The target is a response regulatory domain-containing protein from Sphingobacterium, and the sequence used may represent a single domain of it. The binding site spans a helix, neighbouring strands and loops, including the N-terminus.

Target sequence: MKKTIVVCDDDKEILNAFSLVLENHYTIVISVANSLVLTEVLDTMNADILFLDIHMHARNGDMILRDLKSSAKYDKLPVIMMSGHIDGRRISLECGAEGFLAKPFELTDLENYIRRFVYESES

Starting minibinder, 71 residues: NKPSGVTQEELREGRKGVLQQLYRRLLKLDVDTEEHRTIVAESKAAIEDPAATAEEFRQLVARAHKFLRDN

Modelled complex:
């Protein structure tokens, strides 16, 4: 059964990078450019991990994460926050994210989060 | 439209975009089942229908994702 990775970022270059690096025979990558539809997308599928940008035009990722963590439905979903801003790591910790990717990030850090939170549960 | 209707149009485009991603992946599957043919046809119809509802998109997204995950 394939694993599902959801990435929410209004930067098209980030979304394209996630698809290029992560999409394979064992994974489905769902790109969400508009954060207003993110919760609806999560409601319609079982995501194994969410990568969530903090600063977006429609709705900011820190607000979204606080809502997700207060929900019994999503409080177990691993969320890795992403930011290029100096306060991004602090904000991620305050919101209860499982991890943080500082932009620009290394592909190995991305792959390590996937291995840790998605593939550890397969064994 | 950016006035009071902006959220509804943005939501519609977002739903359509997610279904389009799944639809493209459905086309790449090498399966020969009635379920696959039906999901492909219904997804295409919703993508091309300016009157397709939020519920239609949600149901198709859920069905397409489940089919891709299982195949």
């Amino acid at each position: 059964m394939k694993k599902t990775i959801v990435v929410c970022d209004d930067d098209k270059e980030i979304l394209n990078a996630f698809s290029l690096v992560l999409e394979n025979h064992y994974t489905i990558v769902i790109s969400v450019a508009n954060s207003l539809v993110l919760t609806e997308v999560l409601d319609t599928m079982n995501a194994d991990i969410l990568f969530l940008d903090i600063h977006m035009h429609a709705r900011n990722g820190d607000m979204i994460l606080r809502d997700l963590k207060s929900s019994a439905k999503y409080d177990k979903l691993p969320v890795i926050m992403m930011s290029g801003h100096i306060d991004g790591r602090r904000i991620s910790l305050e919101c209860g994210a499982e991890g943080f990717l500082a932009k620009p990030f290394e592909l190995t850090d991305l792959e390590n989060y996937i291995r840790r939170f998605v593939y550890e549960s397969e064994s | 439209n950016k006035p009071s209707g902006v959220t509804q149009e943005e939501l519609r485009e977002g739903r359509k975009g997610v279904l389009q991603q799944l639809y493209r992946r459905l086309l790449k599957l090498d399966v020969d089942t009635e379920e696959h043919r039906t999901i492909v046809a219904e997804s295409k119809a919703a993508i091309e229908d300016p009157a397709a509802t939020a519920e239609e998109f949600r149901q198709l997204v859920a069905r397409a994702h489940k089919f891709l995950r299982d195949n």

All structures and binding outcomes described here were computed rather than measured. In the starting design, binder helix 1 met the target at Glu23, Ile30, Ser31, Leu36, Val37 and Glu40, while helix 3 reached from target Glu40, Thr44 and Met45 to the N-terminus. Every mutation was made in the binder, and each trial was built on and compared with the best design so far.

Trial 1 changed Arg58 to Leu in helix 3, where the arginine lay against target Thr44 and formed a salt bridge with target Glu40. The mutation improved predicted affinity and was carried forward. Leucine touched both residues without the salt bridge, and binder Arg15 shifted its packing from target Glu40 to Val37. With Arg15 nearby, a second positive charge at Glu40 may have been worth less than a compact nonpolar contact.

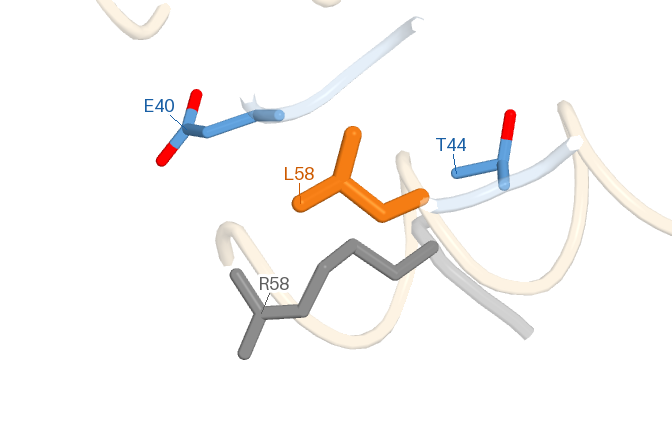
Arg58 to Leu beside target Glu40 and Thr44, with the old side chain in gray, the new one in orange and target residues in blue. Only one of the repeated predictions is pictured each time, with dashes for its possible hydrogen bonds; a bond that most other predictions lack is treated as absent in the text.

Trial 2 changed Glu10 to Asp in helix 1. The glutamate touched target Leu36 and made a backbone hydrogen bond to target Asn34. The computed outcome was essentially no change, and Glu10 stayed. The shorter aspartate kept the hydrogen bond but lost Leu36, suggesting that this side-chain contact contributed little.

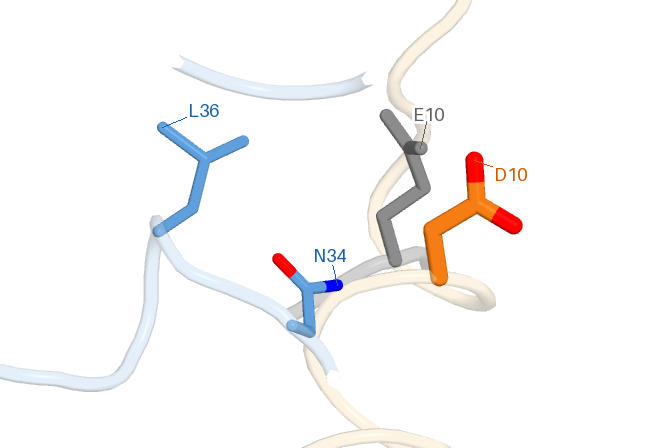
Glu10 to Asp, with target Asn34 and Leu36.

Trial 3 changed Leu22 to Met in helix 1, where leucine only grazed target Ile30. The mutation appeared inconsequential for predicted binding and was set aside. The flexible methionine settled against Ile30, and binder Arg25 against target Glu23, without evident benefit.

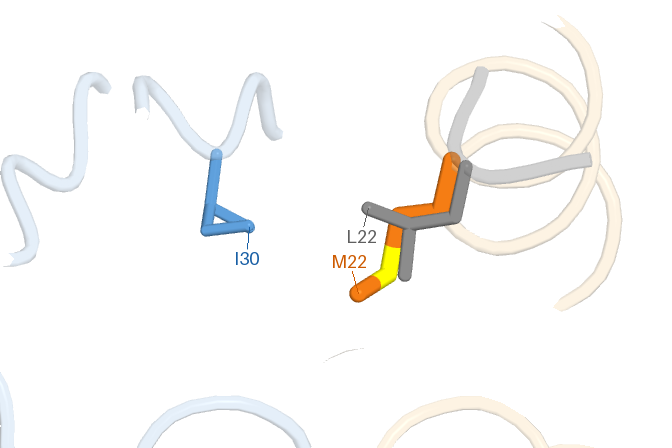
Leu22 to Met, with target Ile30.

Trial 4 changed Leu68 to Val near the end of helix 3, where leucine rested on target Ile28. The variant was predicted to bind better and became the best design so far. Valine kept that contact and made a backbone hydrogen bond to target Lys2, while binder Val18 and Leu22 gained contact with target Ile30. The smaller side chain may have let both helices sit more favorably, although some helix 1 contacts were lost.

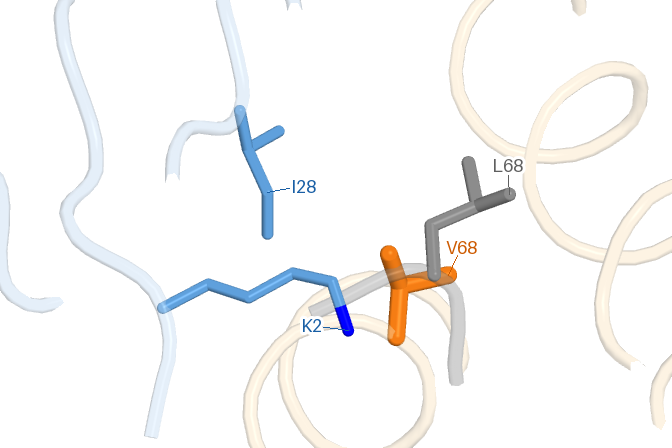
Leu68 to Val, with target Lys2 and Ile28.

Trial 5 changed Arg15 to Asn in helix 1, where arginine lay against target Glu40 in a salt bridge. With asparagine introduced, the modelled complex was about as tight, and Arg15 remained. Asparagine hydrogen-bonded to Glu40, and binder Val61 lost contact with target Thr44. The charge pairing therefore seemed replaceable.

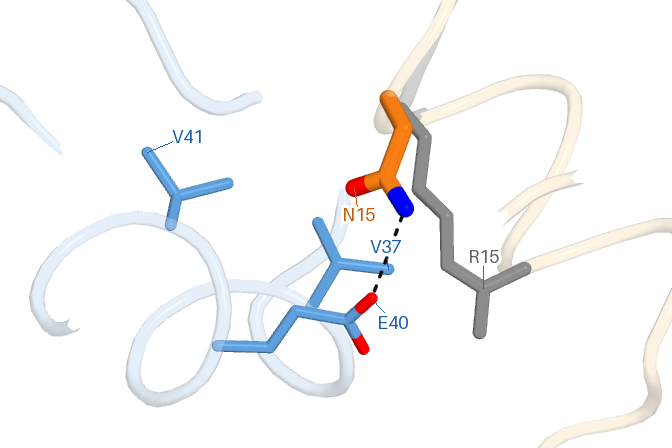
Arg15 to Asn, with target Val37, Glu40 and Val41.

Trial 6 repeated Glu10 to Asp, now in a design where the glutamate only brushed target Asn34. Predicted binding was preserved, and the mutation was not kept. Aspartate was equally peripheral, and a new contact between binder Val6 and target Ala58 brought no apparent gain.

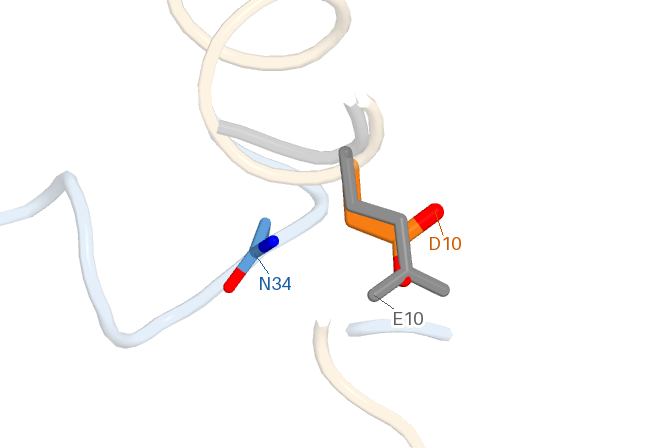
Glu10 to Asp, with target Asn34.

Trial 7 changed Ala62 to Ser in helix 3, where alanine sat against target Thr44. This left predicted affinity much as it was, so Ala62 stayed. Serine held the contact and added a hydrogen bond to the Thr44 backbone, which may only have repaid the cost of removing water from its hydroxyl.

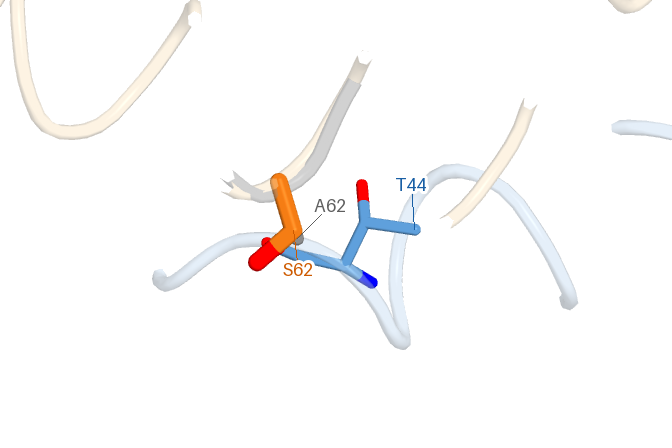
Ala62 to Ser, with target Thr44.

Trial 8 combined Arg15 to Phe with Leu58 to Arg. Arg15 had formed a salt bridge with target Glu40, and Leu58 had touched target Glu40 and Thr44. The predicted outcome was an improvement, and both mutations were carried forward. Phe15 spread across target Glu40, Val41 and Thr44, while the restored Arg58 touched only Thr44. Binder Leu11 gained contact with Glu40, and binder Ala62 lost Thr44. The ring plausibly covered the nonpolar parts of this target helix better than arginine had, but the trial did not separate the two mutations.

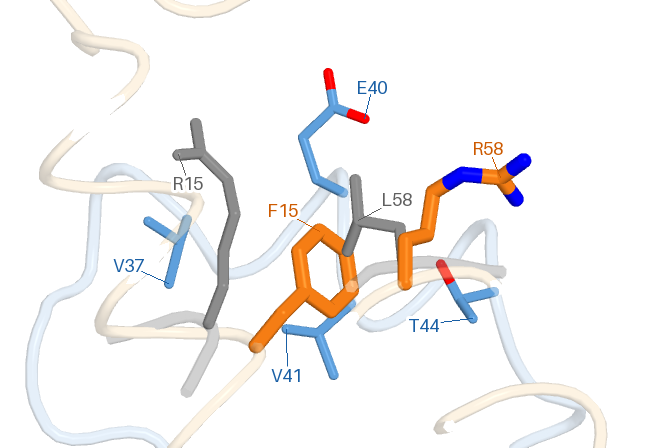
Arg15 to Phe and Leu58 to Arg, with target Val37, Glu40, Val41 and Thr44.

Trial 9 combined Gly14 to Ile in helix 1 with Arg69 to Trp in helix 3. The glycine scarcely reached target Val37, while the arginine touched target Met1 and shared a backbone-to-backbone hydrogen bond with target Lys2. The pair appeared highly detrimental to predicted binding and was discarded. Ile14 met target Asn34 and Val37, and Trp69 met target Met1, Lys2 and Ile28, bonding to the Lys2 backbone. However, binder Val68 lost its hydrogen bond to Lys2, and binder Val18 lost target Val41. Added bulk may have disturbed the fit, though neither mutation could be blamed alone.

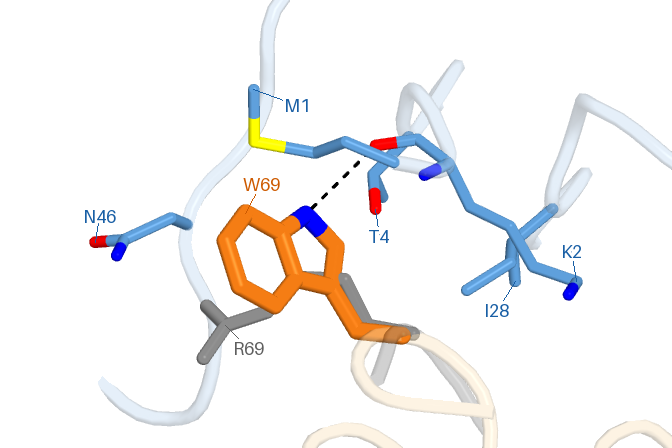
Arg69 to Trp, with target Met1, Lys2, Thr4, Ile28 and Asn46.

Trial 10 changed Arg58 to His, at a position that now touched only target Thr44. The variant was predicted to bind about as well and was not adopted. Histidine kept the Thr44 contact, although binder Phe15 lost its own. A full positive charge seemed unnecessary here.

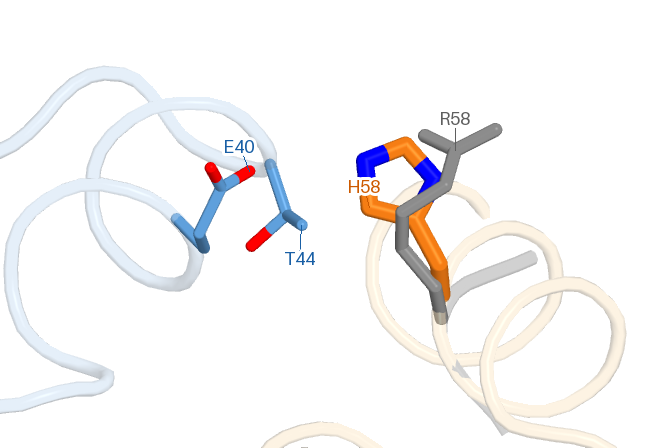
Arg58 to His, with target Glu40 and Thr44.

Trial 11 combined Val18 to Ile in helix 1 with Ala51 to Glu in a loop. The valine lay against target Ile30 and Val41, and the alanine had no stable target contact. When both were introduced, the modelled complex was about as tight, and neither was kept. Ile18 touched the same residues and Glu51 made no lasting contact, consistent with a nonpolar patch that valine already covered adequately.

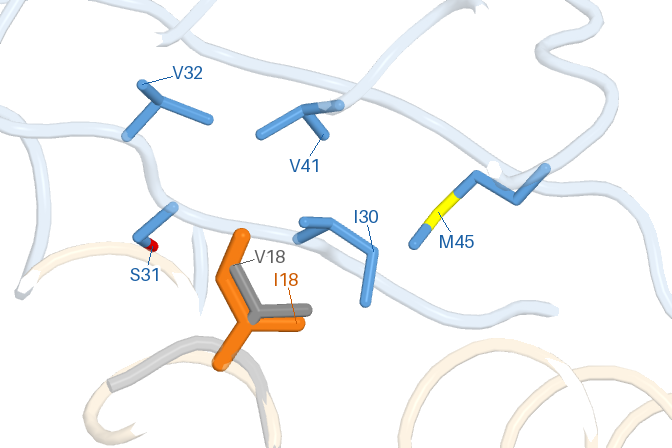
Val18 to Ile, with target Ile30, Ser31, Val32, Val41 and Met45.

Trial 12 combined His65 to Tyr with Arg69 to Gln in helix 3. The histidine hydrogen-bonded to target Thr4 and touched target Met45, while the arginine engaged target Met1 and the Lys2 backbone. Computed binding was preserved, and the pair was set aside. Tyr65 kept the histidine's partners and added target Ile28 and a hydrogen bond to the backbone of target Asn46. Gln69 touched target Met1, Lys2 and Ile28 and bonded to Thr4 and the Lys2 backbone, while binder Arg58 lost target Thr44. The contacts did not explain why this richer network gave no gain.

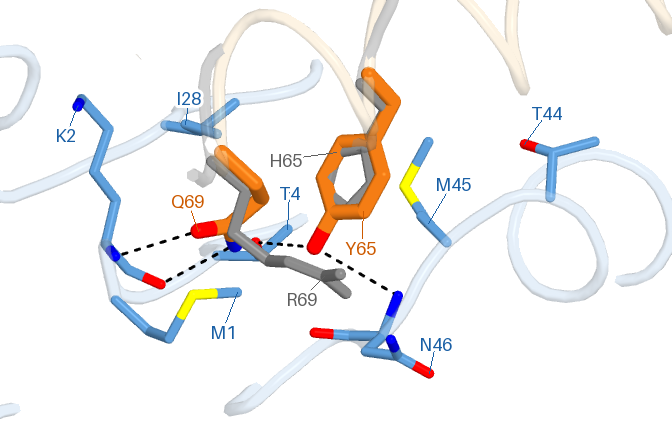
His65 to Tyr and Arg69 to Gln, with target Met1, Lys2, Thr4, Ile28, Met45 and Asn46.

Trial 13 changed Arg25 to Met in helix 1. The arginine formed a salt bridge with target Glu23 and hydrogen bonds to the backbone of target Asn24 and Thr27, but lay near the positive charge of target Lys2. The mutation left predicted affinity roughly as it was and was not retained. Methionine rested on target Ile28 instead, so nonpolar contact and relief from repulsion may have offset the lost polar interactions.

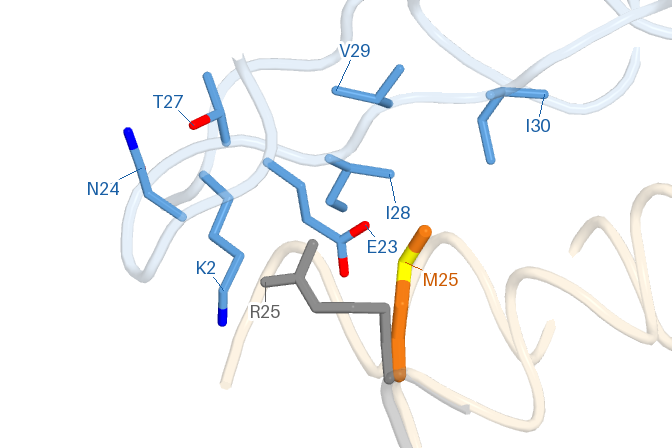
Arg25 to Met, with target Lys2, Glu23, Asn24, Thr27 and Ile28.

Trial 14 changed Val6 to Leu in the binder's N-terminal loop, where valine touched target Leu36. The result was no appreciable change in predicted binding, and Val6 stayed. Leucine also reached target Val37, but binder Leu11 lost that residue, so one contact seemingly replaced another.

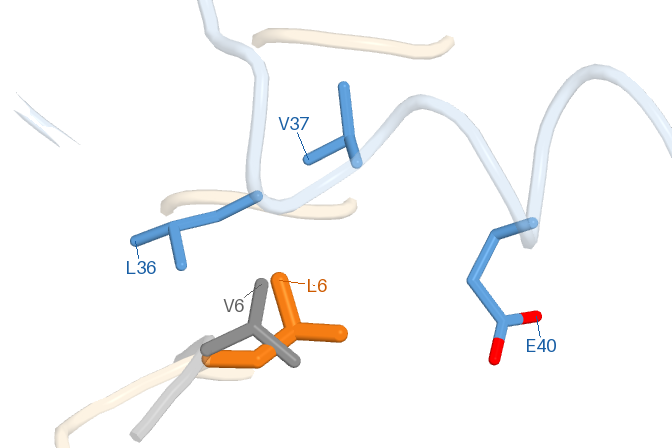
Val6 to Leu, with target Leu36, Val37 and Glu40.

Trial 15 changed Ala62 to Thr, where alanine by now only skimmed target Thr44. The mutation appeared inconsequential for modelled binding and was dropped. Threonine made equally slight contact, suggesting that the position lay at the interface margin.

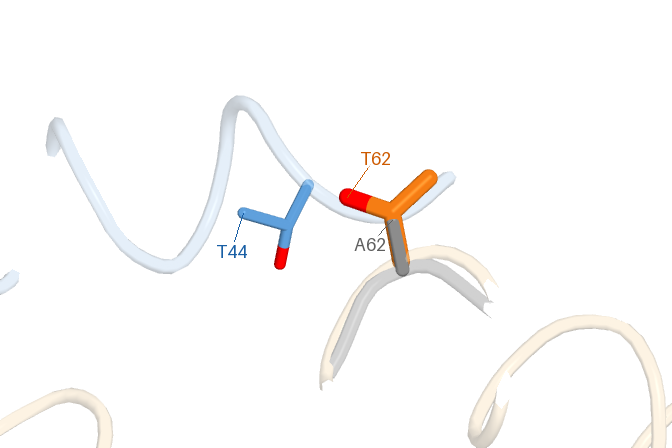
Ala62 to Thr, with target Thr44.

Trial 16 changed Val61 to Gln in helix 3, where valine leaned on target Thr44. The variant was expected to bind about as well, and Val61 remained. Glutamine kept the contact and added a hydrogen bond to Thr44, while binder His65 and Arg69 gained contact with target Ile28 and Lys2, respectively. Binder Phe15 lost Thr44, which may have helped cancel these gains.

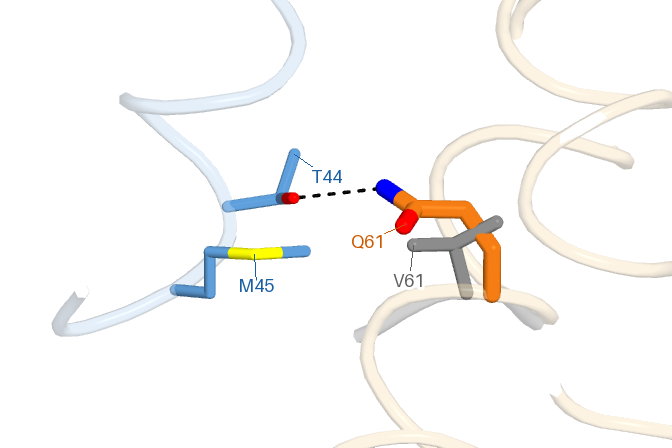
Val61 to Gln, with target Thr44 and Met45.

Trial 17 changed Asn1 to His at the binder's N-terminus, which had no persistent target contact. With histidine in place, the predicted complex was no tighter or weaker, and the mutation was not kept. Histidine likewise found no steady partner, probably because it lay outside the interface.

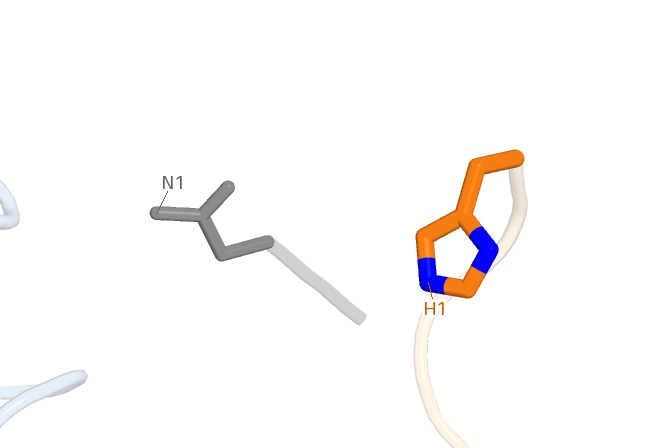
Asn1 to His, with the old binder laid onto the new pose and no target residue near enough to be drawn.

Trial 18 combined Phe15 to Arg with Asp70 to Ser. The phenylalanine covered target Glu40, Val41 and Thr44, and the aspartate, at the end of helix 3, touched target Met1. Predicted binding was impaired, and both mutations were rejected. Arg15 formed a salt bridge with Glu40 without replacing the ring's packing, Ser70 hardly reached Met1, and binder Arg58 lost Thr44. Together with trial 8, this pointed to the loss of Phe15 as the likely cause, although a contribution from Ser70 could not be excluded.

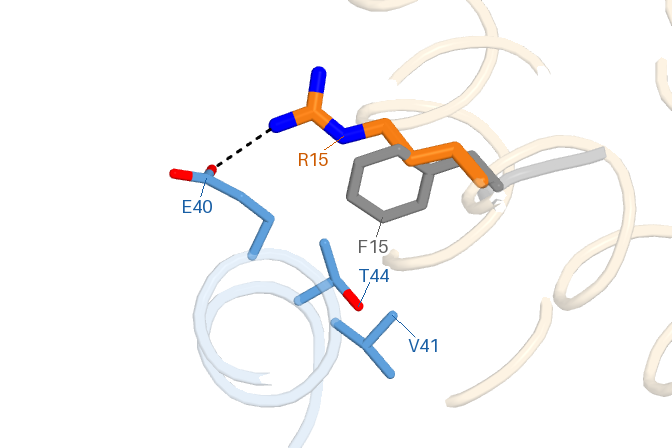
Phe15 to Arg, with target Glu40, Val41 and Thr44.

The best design overall came from trial 8. It differed from the start by Arg15 to Phe and Leu68 to Val, position 58 having returned to arginine. It was predicted to bind far better than the starting design, and its interface was modelled with confidence.

Final sequence: NKPSGVTQEELREGFKGVLQQLYRRLLKLDVDTEEHRTIVAESKAAIEDPAATAEEFRQLVARAHKFVRDN

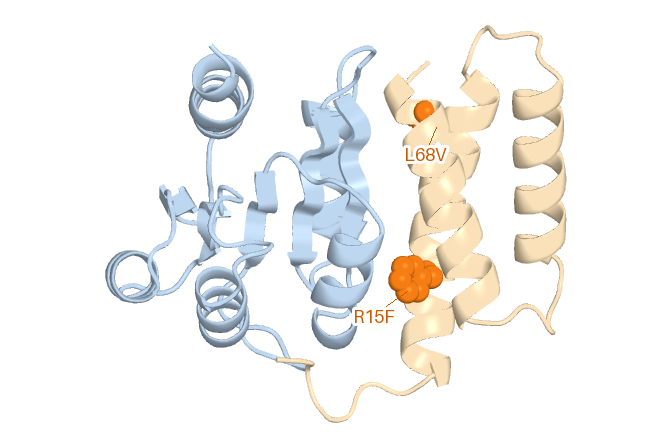
The whole final complex, with the target in pale blue, the binder in pale orange and the side chains that differ from the start as orange spheres.

Against this target, the predictions favored a nonpolar face on binder helix 1, with Leu11, Phe15, Val18 and Leu22 covering target Ile30 and the helix from Val37 to Thr44. An aromatic ring at binder position 15 appeared preferable to a salt bridge with target Glu40, though it was only tested alongside other mutations. On helix 3, they favored valine over leucine at position 68, beside target Ile28, with the backbones of binder residues 68 and 69 bonded to target Lys2. Binder Gln21 and His65 supplied hydrogen bonds to target Ser31 and Thr4, respectively. At binder position 58, leucine was preferred to arginine alongside Arg15, whereas arginine and histidine served about equally alongside Phe15.

The predictions disfavored placing bulky residues at binder positions 14 and 69 together, and giving up Phe15 and Asp70 together. The substitutions tried at binder positions 6, 10, 18, 22, 25, 61, 62 and 65 were tolerated without gain, and extra side-chain hydrogen bonds were not enough to improve predicted binding.